How can a small protein grip a helix whose exposed face is oily along one stretch and charged just beyond it? Nonpolar side chains gain from being buried, while charged ones need water or a partner. That was the problem posed by a nuclear transport factor 2 family protein from Pectinatus frisingensis.

The target sequence: MTVTNGILNFVNKREIQDLVSRYILALDEKCFNNKIFETIFAAQAGVKLPSIDSACGDIDTIMNLHRTLLSQFESTHHMSSDLLVVFITSKEAAVRCNLSVIHRYNKVGKEKNGEEFLIVRDVLEGKVRQIGNKWYFFDVCIKVIYRQ

The starting binder, 86 residues long: PKKKIEKLEEMKKNGKYSPLMQELLSAVIEFLKAVEKGEFTEEDQDLLKRLGKHMRGDIPEEERELFDYLEKVMEELLEEAEKKRQ

Folding the sequences together gives this model.
Amino acid sequence: MTVTNGILNFVNKREIQDLVSRYILALDEKCFNNKIFETIFAAQAGVKLPSIDSACGDIDTIMNLHRTLLSQFESTHHMSSDLLVVFITSKEAAVRCNLSVIHRYNKVGKEKNGEEFLIVRDVLEGKVRQIGNKWYFFDVCIKVIYRQ
Amino acid sequence: PKKKIEKLEEMKKNGKYSPLMQELLSAVIEFLKAVEKGEFTEEDQDLLKRLGKHMRGDIPEEERELFDYLEKVMEELLEEAEKKRQ
Repeated sequence: MTVTNGILNFVNKREIQDLVSRYILALDEKCFNNKIFETIFAAQAGVKLPSIDSACGDIDTIMNLHRTLLSQFESTHHMSSDLLVVFITSKEAAVRCNLSVIHRYNKVGKEKNGEEFLIVRDVLEGKVRQIGNKWYFFDVCIKVIYRQ
Repeated sequence: PKKKIEKLEEMKKNGKYSPLMQELLSAVIEFLKAVEKGEFTEEDQDLLKRLGKHMRGDIPEEERELFDYLEKVMEELLEEAEKKRQ
């Protein structure tokens, strides 16, 4: 390796920012298919989402956990901010960002909860790893800070 | 390759460039030196490809011409590396 860590970190941080954006976009667009999720998560990953038991497993397991969480909503809008990336090695990093999510309940969810919307402020904490030339989550924990 | 290093080092020394362009110039100089020493690894080649991909949008318009030149230099480095593998 002949190039300084500054340039390496610049490139890696840009790609990790893209990864976070692609993840939350996939949720809002309901892209619950293996081709999309394989670009976001490592082959084995751990996930802890609000109000659902945590899981560790393959892409199908991770994808199905997200599908279950979002099944009560007809739409969602995720907004991320304040991304921090702390490199552990040149190929592994801890990431943290704020999430603000507006969920619109579907008919079943509205009847069960008595509300049309659920508004949540979260912190996303993740671990990402570079495999080949691409970055993937291998751990994601979403912690609720505030909900309406 | 040695003449390119000297040219780029002189440009870096004499010019006032954005911080990002300064980093790019330094990186290209180091890649050229690595090739000259036979130390231009597959990882270096990969980083060079990714660097070009992610920097174009962040380069000020007044530095675009220099960026285009540096892109050419980077493409030549990758072509040289491919030839040596064959």

The binder's second and third helices faced the target's Val3, Ile7, Phe10 and Val11, with the target's Arg14, Glu15 and Asn133 forming a polar rim. Each round changed the template, meaning the best binder so far. All structures and effects here were computed, not measured, with outcomes resting on a prediction model's score for the interface.

## Round 1

We begin with binder Leu47 to Gln, Arg50 to Asn and Asp58 to Ala. Leucine had touched the target's Val3 and Val11, while arginine and aspartate formed salt bridges to Glu15 and Arg14. The variant was inferior by the score and could not be placed reliably. Losing a hydrophobic contact and both bridges together plausibly cost too much.

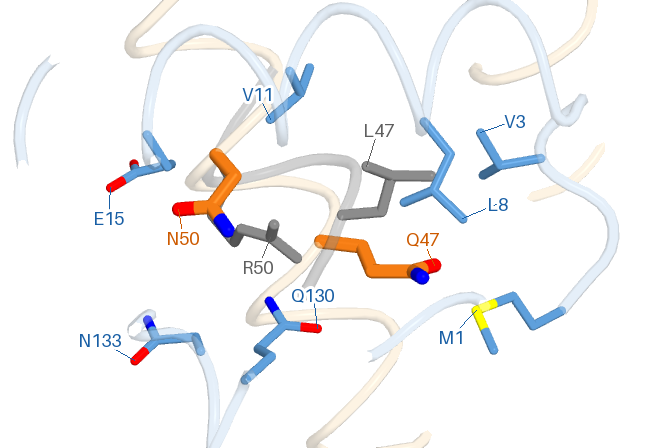
Arg50 to Asn and Leu47 to Gln near Val3, Val11 and Glu15, with old side chains gray, new ones orange and target residues blue. Throughout, dashed lines are the polar contacts of just the one model drawn; only those that persist from model to model count as bonds in the text.

## Round 2

Next came Glu30 to Gln, Arg50 to Gln and Asp58 to Glu. Glu30 had grazed the target's Thr2, and the other two made those salt bridges. The score was essentially unchanged. Gln30 met Met1, Gln50 hydrogen-bonded to the Asn133 backbone, and Glu58 still paired with Arg14. New contacts may have offset the lost Glu15 bridge.

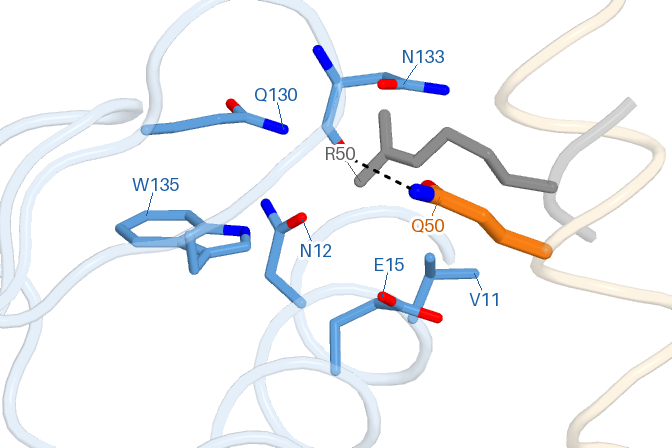
Arg50 to Gln near the target's Val11, Glu15 and Asn133.

## Round 3

Glu43, at the fringe of the target's Met1 and Lys91, went to Ser, and Leu47, against Val3 and Val11, to Phe. Predicted stability held level. Serine made no lasting contact, while the ring added Ile7 and Leu8, suggesting room for a larger hydrophobe but little reward.

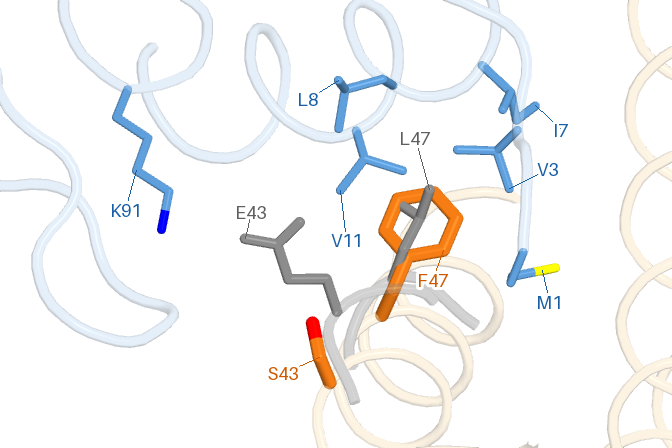
Leu47 to Phe and Glu43 to Ser near the target's Val3, Ile7, Val11 and Lys91.

## Round 4

Leu24 to Met and Asp44 to Leu altered residues that only brushed the target's Ile7 and Met1, respectively. The pair was neutral by the score. Both replacements stayed equally peripheral, which probably explains it.

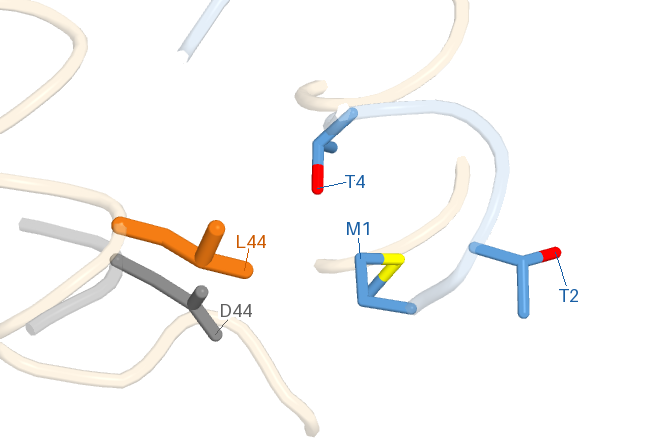
Asp44 to Leu near the target's Met1, Thr2 and Thr4.

## Round 5

Asp44, near the target's Met1, became Asn, and Met55, resting against Phe10, became Tyr. This was predicted to destabilize the complex, and no dependable arrangement emerged. Since position 44 had tolerated leucine, I suspect the rigid tyrosine fitted poorly where flexible methionine had been.

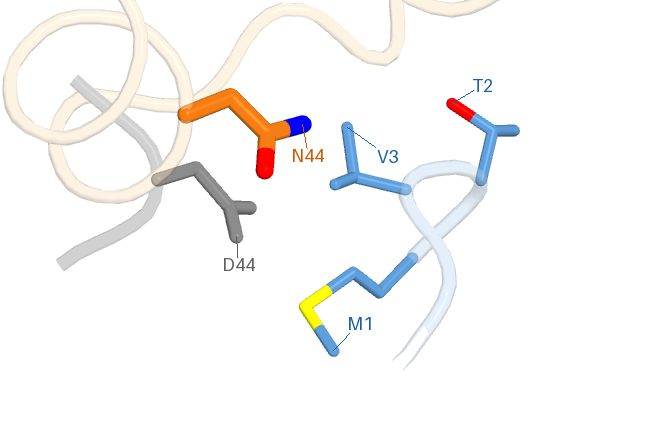
Asp44 to Asn near the target's Met1, Thr2 and Val3.

## Round 6

Leu47 to Met was tried alone, at the contact with the target's Val3 and Val11. It was neither superior nor inferior by the score. Methionine kept both partners, as one might expect from a similarly sized hydrophobe.

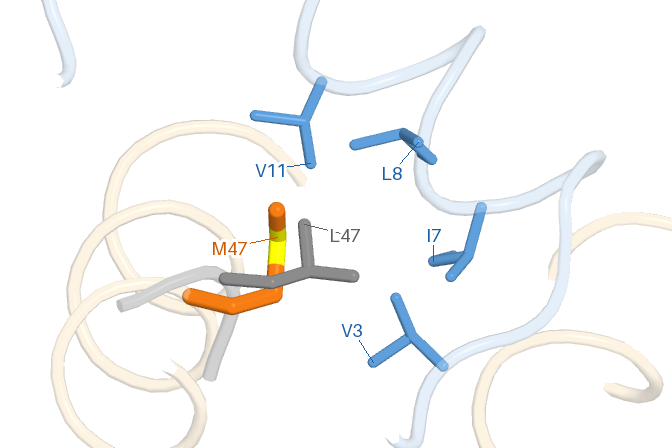
Leu47 to Met near the target's Val3, Ile7, Leu8 and Val11.

## Round 7

Leu24, just within reach of the target's Ile7, changed to Ile, and Leu47, on the two valines, to Arg. The result was far inferior by the score, with the binder's placement uncertain. The likelier culprit was arginine, which would bring a charge onto a nonpolar surface.

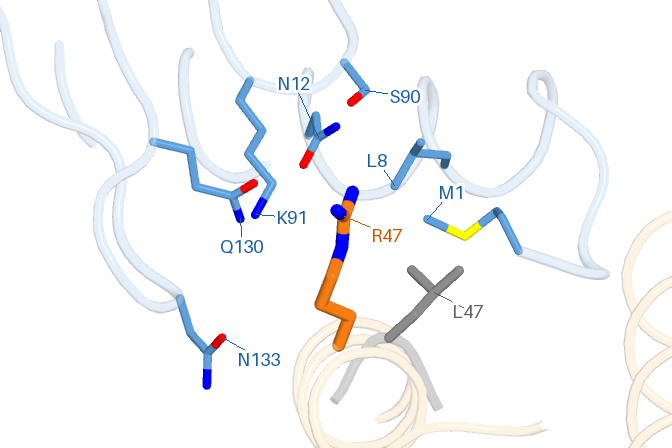
Leu47 to Arg, laid onto the earlier design's pose, near the target's Leu8, Asn12 and Gln130.

## Round 8

This round combined Asp44 to Lys, Arg50 to Lys and Leu51 to Phe. The originals had respectively skimmed the target's Met1, paired with Glu15, and touched Ile7 and Val11. The prediction hardly moved. Lys44 had no stable partner, Lys50 preserved the salt bridge, and Phe51 added Phe10. Binder Glu23 lost Ile7, so gains and losses perhaps cancelled.

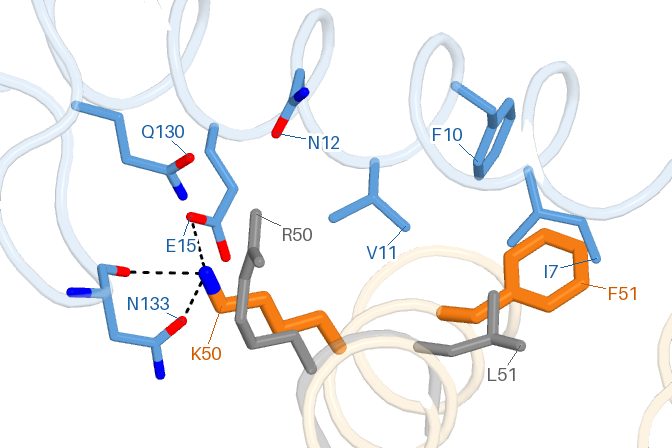
Arg50 to Lys and Leu51 to Phe near the target's Ile7, Phe10, Val11 and Glu15.

## Round 9

Leu47, still against the target's Val3 and Val11, became Ile. By the score this was a tie, and the starting design remained the template. Isoleucine retained only Val3, suggesting that hydrophobic character mattered more here than exact shape.

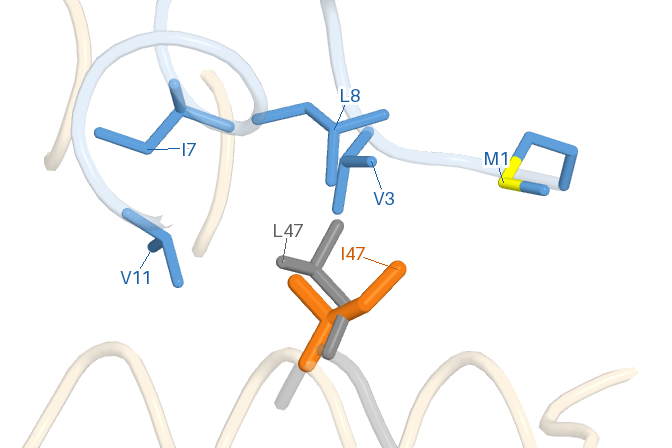
Leu47 to Ile near the target's Val3, Ile7 and Val11.

## Round 10

Leu51 to Ala shortened a side chain lying against the target's Ile7 and Val11. The change was predicted to stabilize the complex and entered the template. Alanine made only glancing contact, but binder Glu23 gained a hydrogen bond to Thr4 and Asp44 one to the Thr2 backbone, while Arg50 lost its bond to Asn12. The helices may have settled differently, though simple crowding is a doubtful explanation, since phenylalanine had been tolerated.

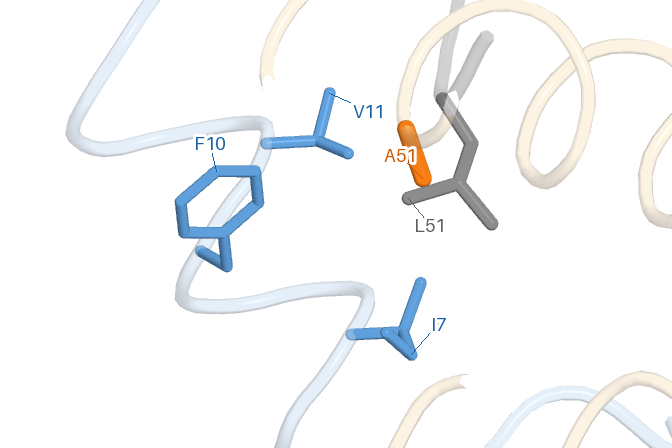
Leu51 to Ala near the target's Ile7, Phe10 and Val11.

## Round 11

Now Glu23 went to Leu, His54 to Val and Gly57 to Glu. Glu23 had touched the target's Thr4 and Ile7, His54 had met Phe10 and hydrogen-bonded to Arg14 and Glu15, and Gly57 had no regular partner. The combination was superior by the score and was carried forward. Leu23 lay against Gly6 and Ile7, Val54 against Val11 and Arg14, and Glu57 stayed free. Nonpolar coverage possibly outweighed the lost hydrogen bonds, although no change was tested alone.

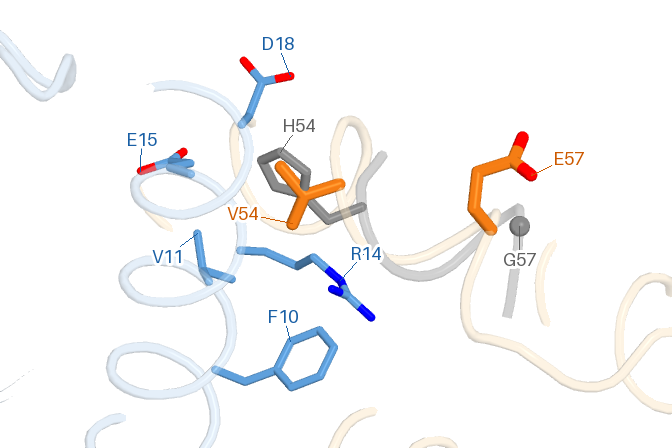
His54 to Val and Gly57 to Glu near the target's Val11, Arg14 and Glu15.

## Round 12

Ser26, Asp46 and Asp58 each became Tyr. Serine had contacted the target's Val3, Asp46 had hydrogen-bonded to Asn133, and Asp58 had bridged to Arg14. A large destabilization was predicted, with no trustworthy binding geometry. Three bulky rings may have crowded the interface while displacing two polar interactions.

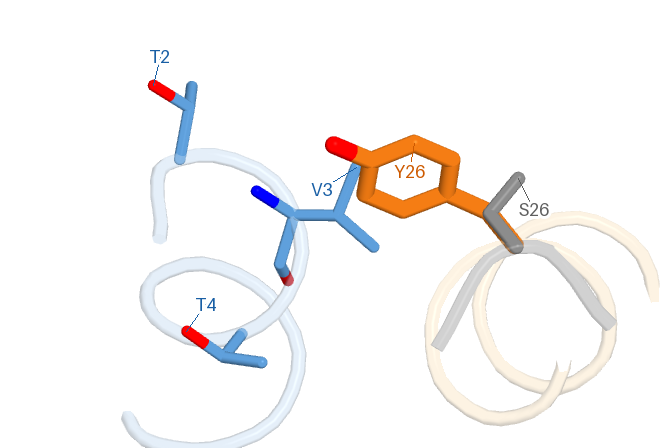
Ser26 to Tyr, laid onto the earlier design's pose, near the target's Thr2, Val3 and Thr4.

## Round 13

The changes were Leu24 to Phe, Ala27 to Phe and Phe40 to Leu. Leu24 had brushed the target's Ile7, Ala27 sat against it, and Phe40 lay in a loop without persistent target contact. Superior by the score, this variant became the template. Each position kept its earlier relation to the target, so the contacts leave the gain unexplained. Phe27 may simply have covered Ile7 more fully.

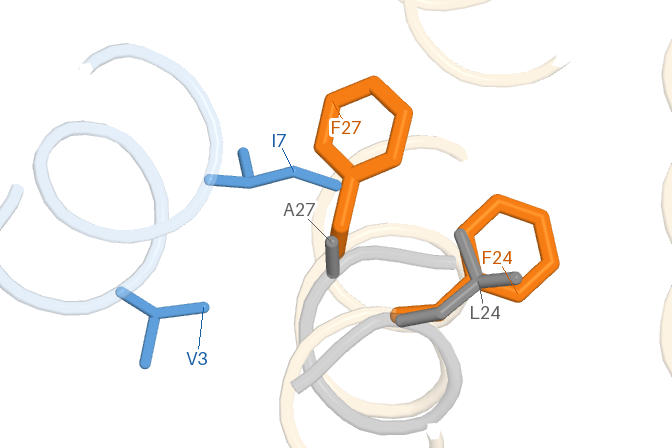
Ala27 to Phe and Leu24 to Phe near the target's Val3 and Ile7.

## Round 14

Phe27 to Tyr, Leu47 to Lys and Arg50 to Ile followed. Phenylalanine had touched the target's Ile7, leucine Leu8 and Val11, and arginine Val11, Asn12 and Glu15. These changes were predicted to destabilize the complex greatly, leaving its geometry unresolved. The chemistry looked reversed, with polar groups at oily positions and a hydrophobe at the polar rim.

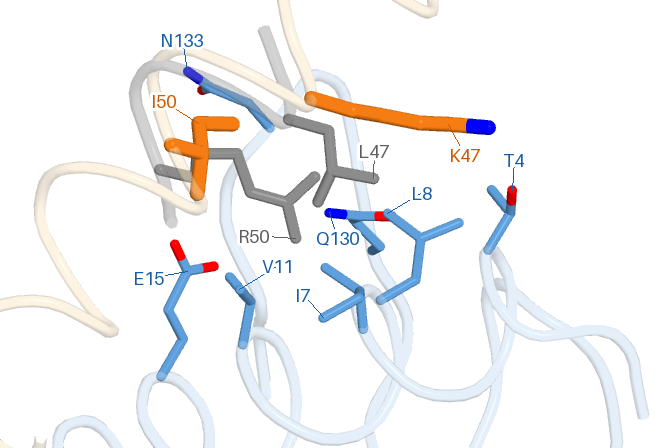
Arg50 to Ile and Leu47 to Lys near the target's Leu8, Val11 and Glu15.

## Round 15

Phe24, bordering the target's Ile7, became Lys, and Leu47, against Leu8 and Val11, became Met. Arg50, partner to Glu15, became Tyr. The design was far inferior by the score and lacked a credible placement. Methionine had been harmless earlier, so suspicion fell on the other two. Lysine might have disturbed the binder's own packing, and tyrosine could not form the salt bridge.

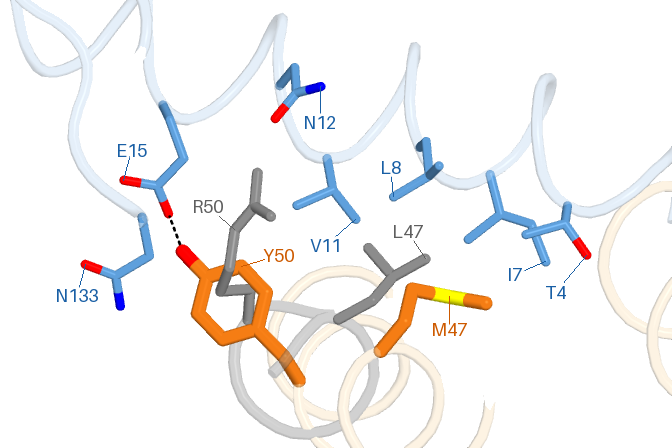
Arg50 to Tyr and Leu47 to Met near the target's Val11, Asn12 and Glu15.

## Round 16

Glu30 to Thr and Phe31 to Leu replaced residues that by now had no consistent target contact. The pair was predicted to stabilize the complex and was kept. Thr30 grazed the target's Val3 and Thr4, while Leu31 stayed clear. Binder Leu47 regained Ile7 and Arg50 reached Asn133, although Leu23 lost Gly6, hinting at an indirect adjustment of the fit.

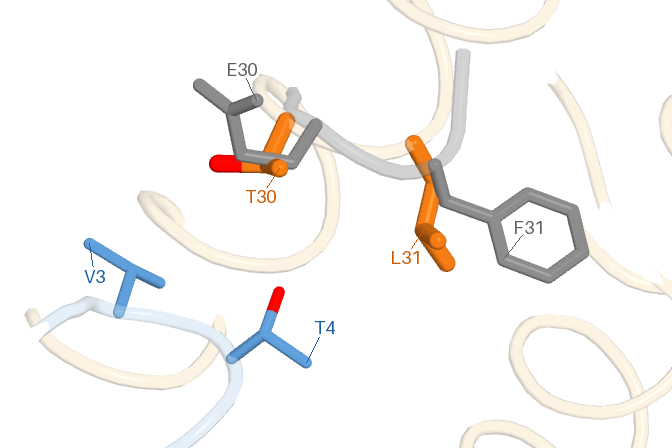
Glu30 to Thr and Phe31 to Leu near the target's Val3 and Thr4.

## What the predictions favored

The best design carried the changes from rounds 10, 11, 13 and 16. It was far superior to the start by the score, and its interface was confidently modelled.

Its sequence: PKKKIEKLEEMKKNGKYSPLMQLFLSFVITLLKAVEKGELTEEDQDLLKRAGKVMREDIPEEERELFDYLEKVMEELLEEAEKKRQ

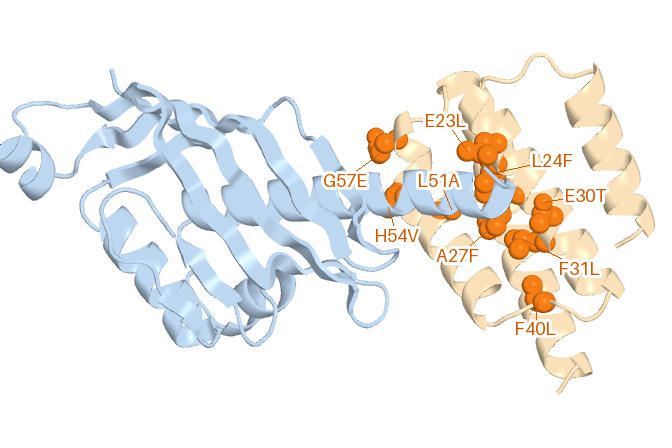
The final complex, with the target pale blue, the binder pale orange and side chains that differ from the start as orange spheres.

So what did this target want? The predictions favored nonpolar cover for its Ile7, Leu8, Phe10 and Val11, supplied by binder Leu20, Leu23, Phe27, Leu47, Val54 and Met55, with small Ser26 beside the target's Val3. Alanine at binder position 51 was the only gain traced to a single change.

At the rim, they favored keeping binder Asp46 for the target's Asn133, an acid at 58 for Arg14, and a long polar side chain at 50 for Glu15, whether Arg, Lys or Gln.

Position 47 accepted several hydrophobes, but every variant with a polar or charged residue there was inferior by the score. So were those with Asn, Ile or Tyr at 50, Lys at 24, or Tyr at 26, 27, 46, 55 or 58. These all came in combinations, so the predictions counsel avoiding them without establishing individual blame.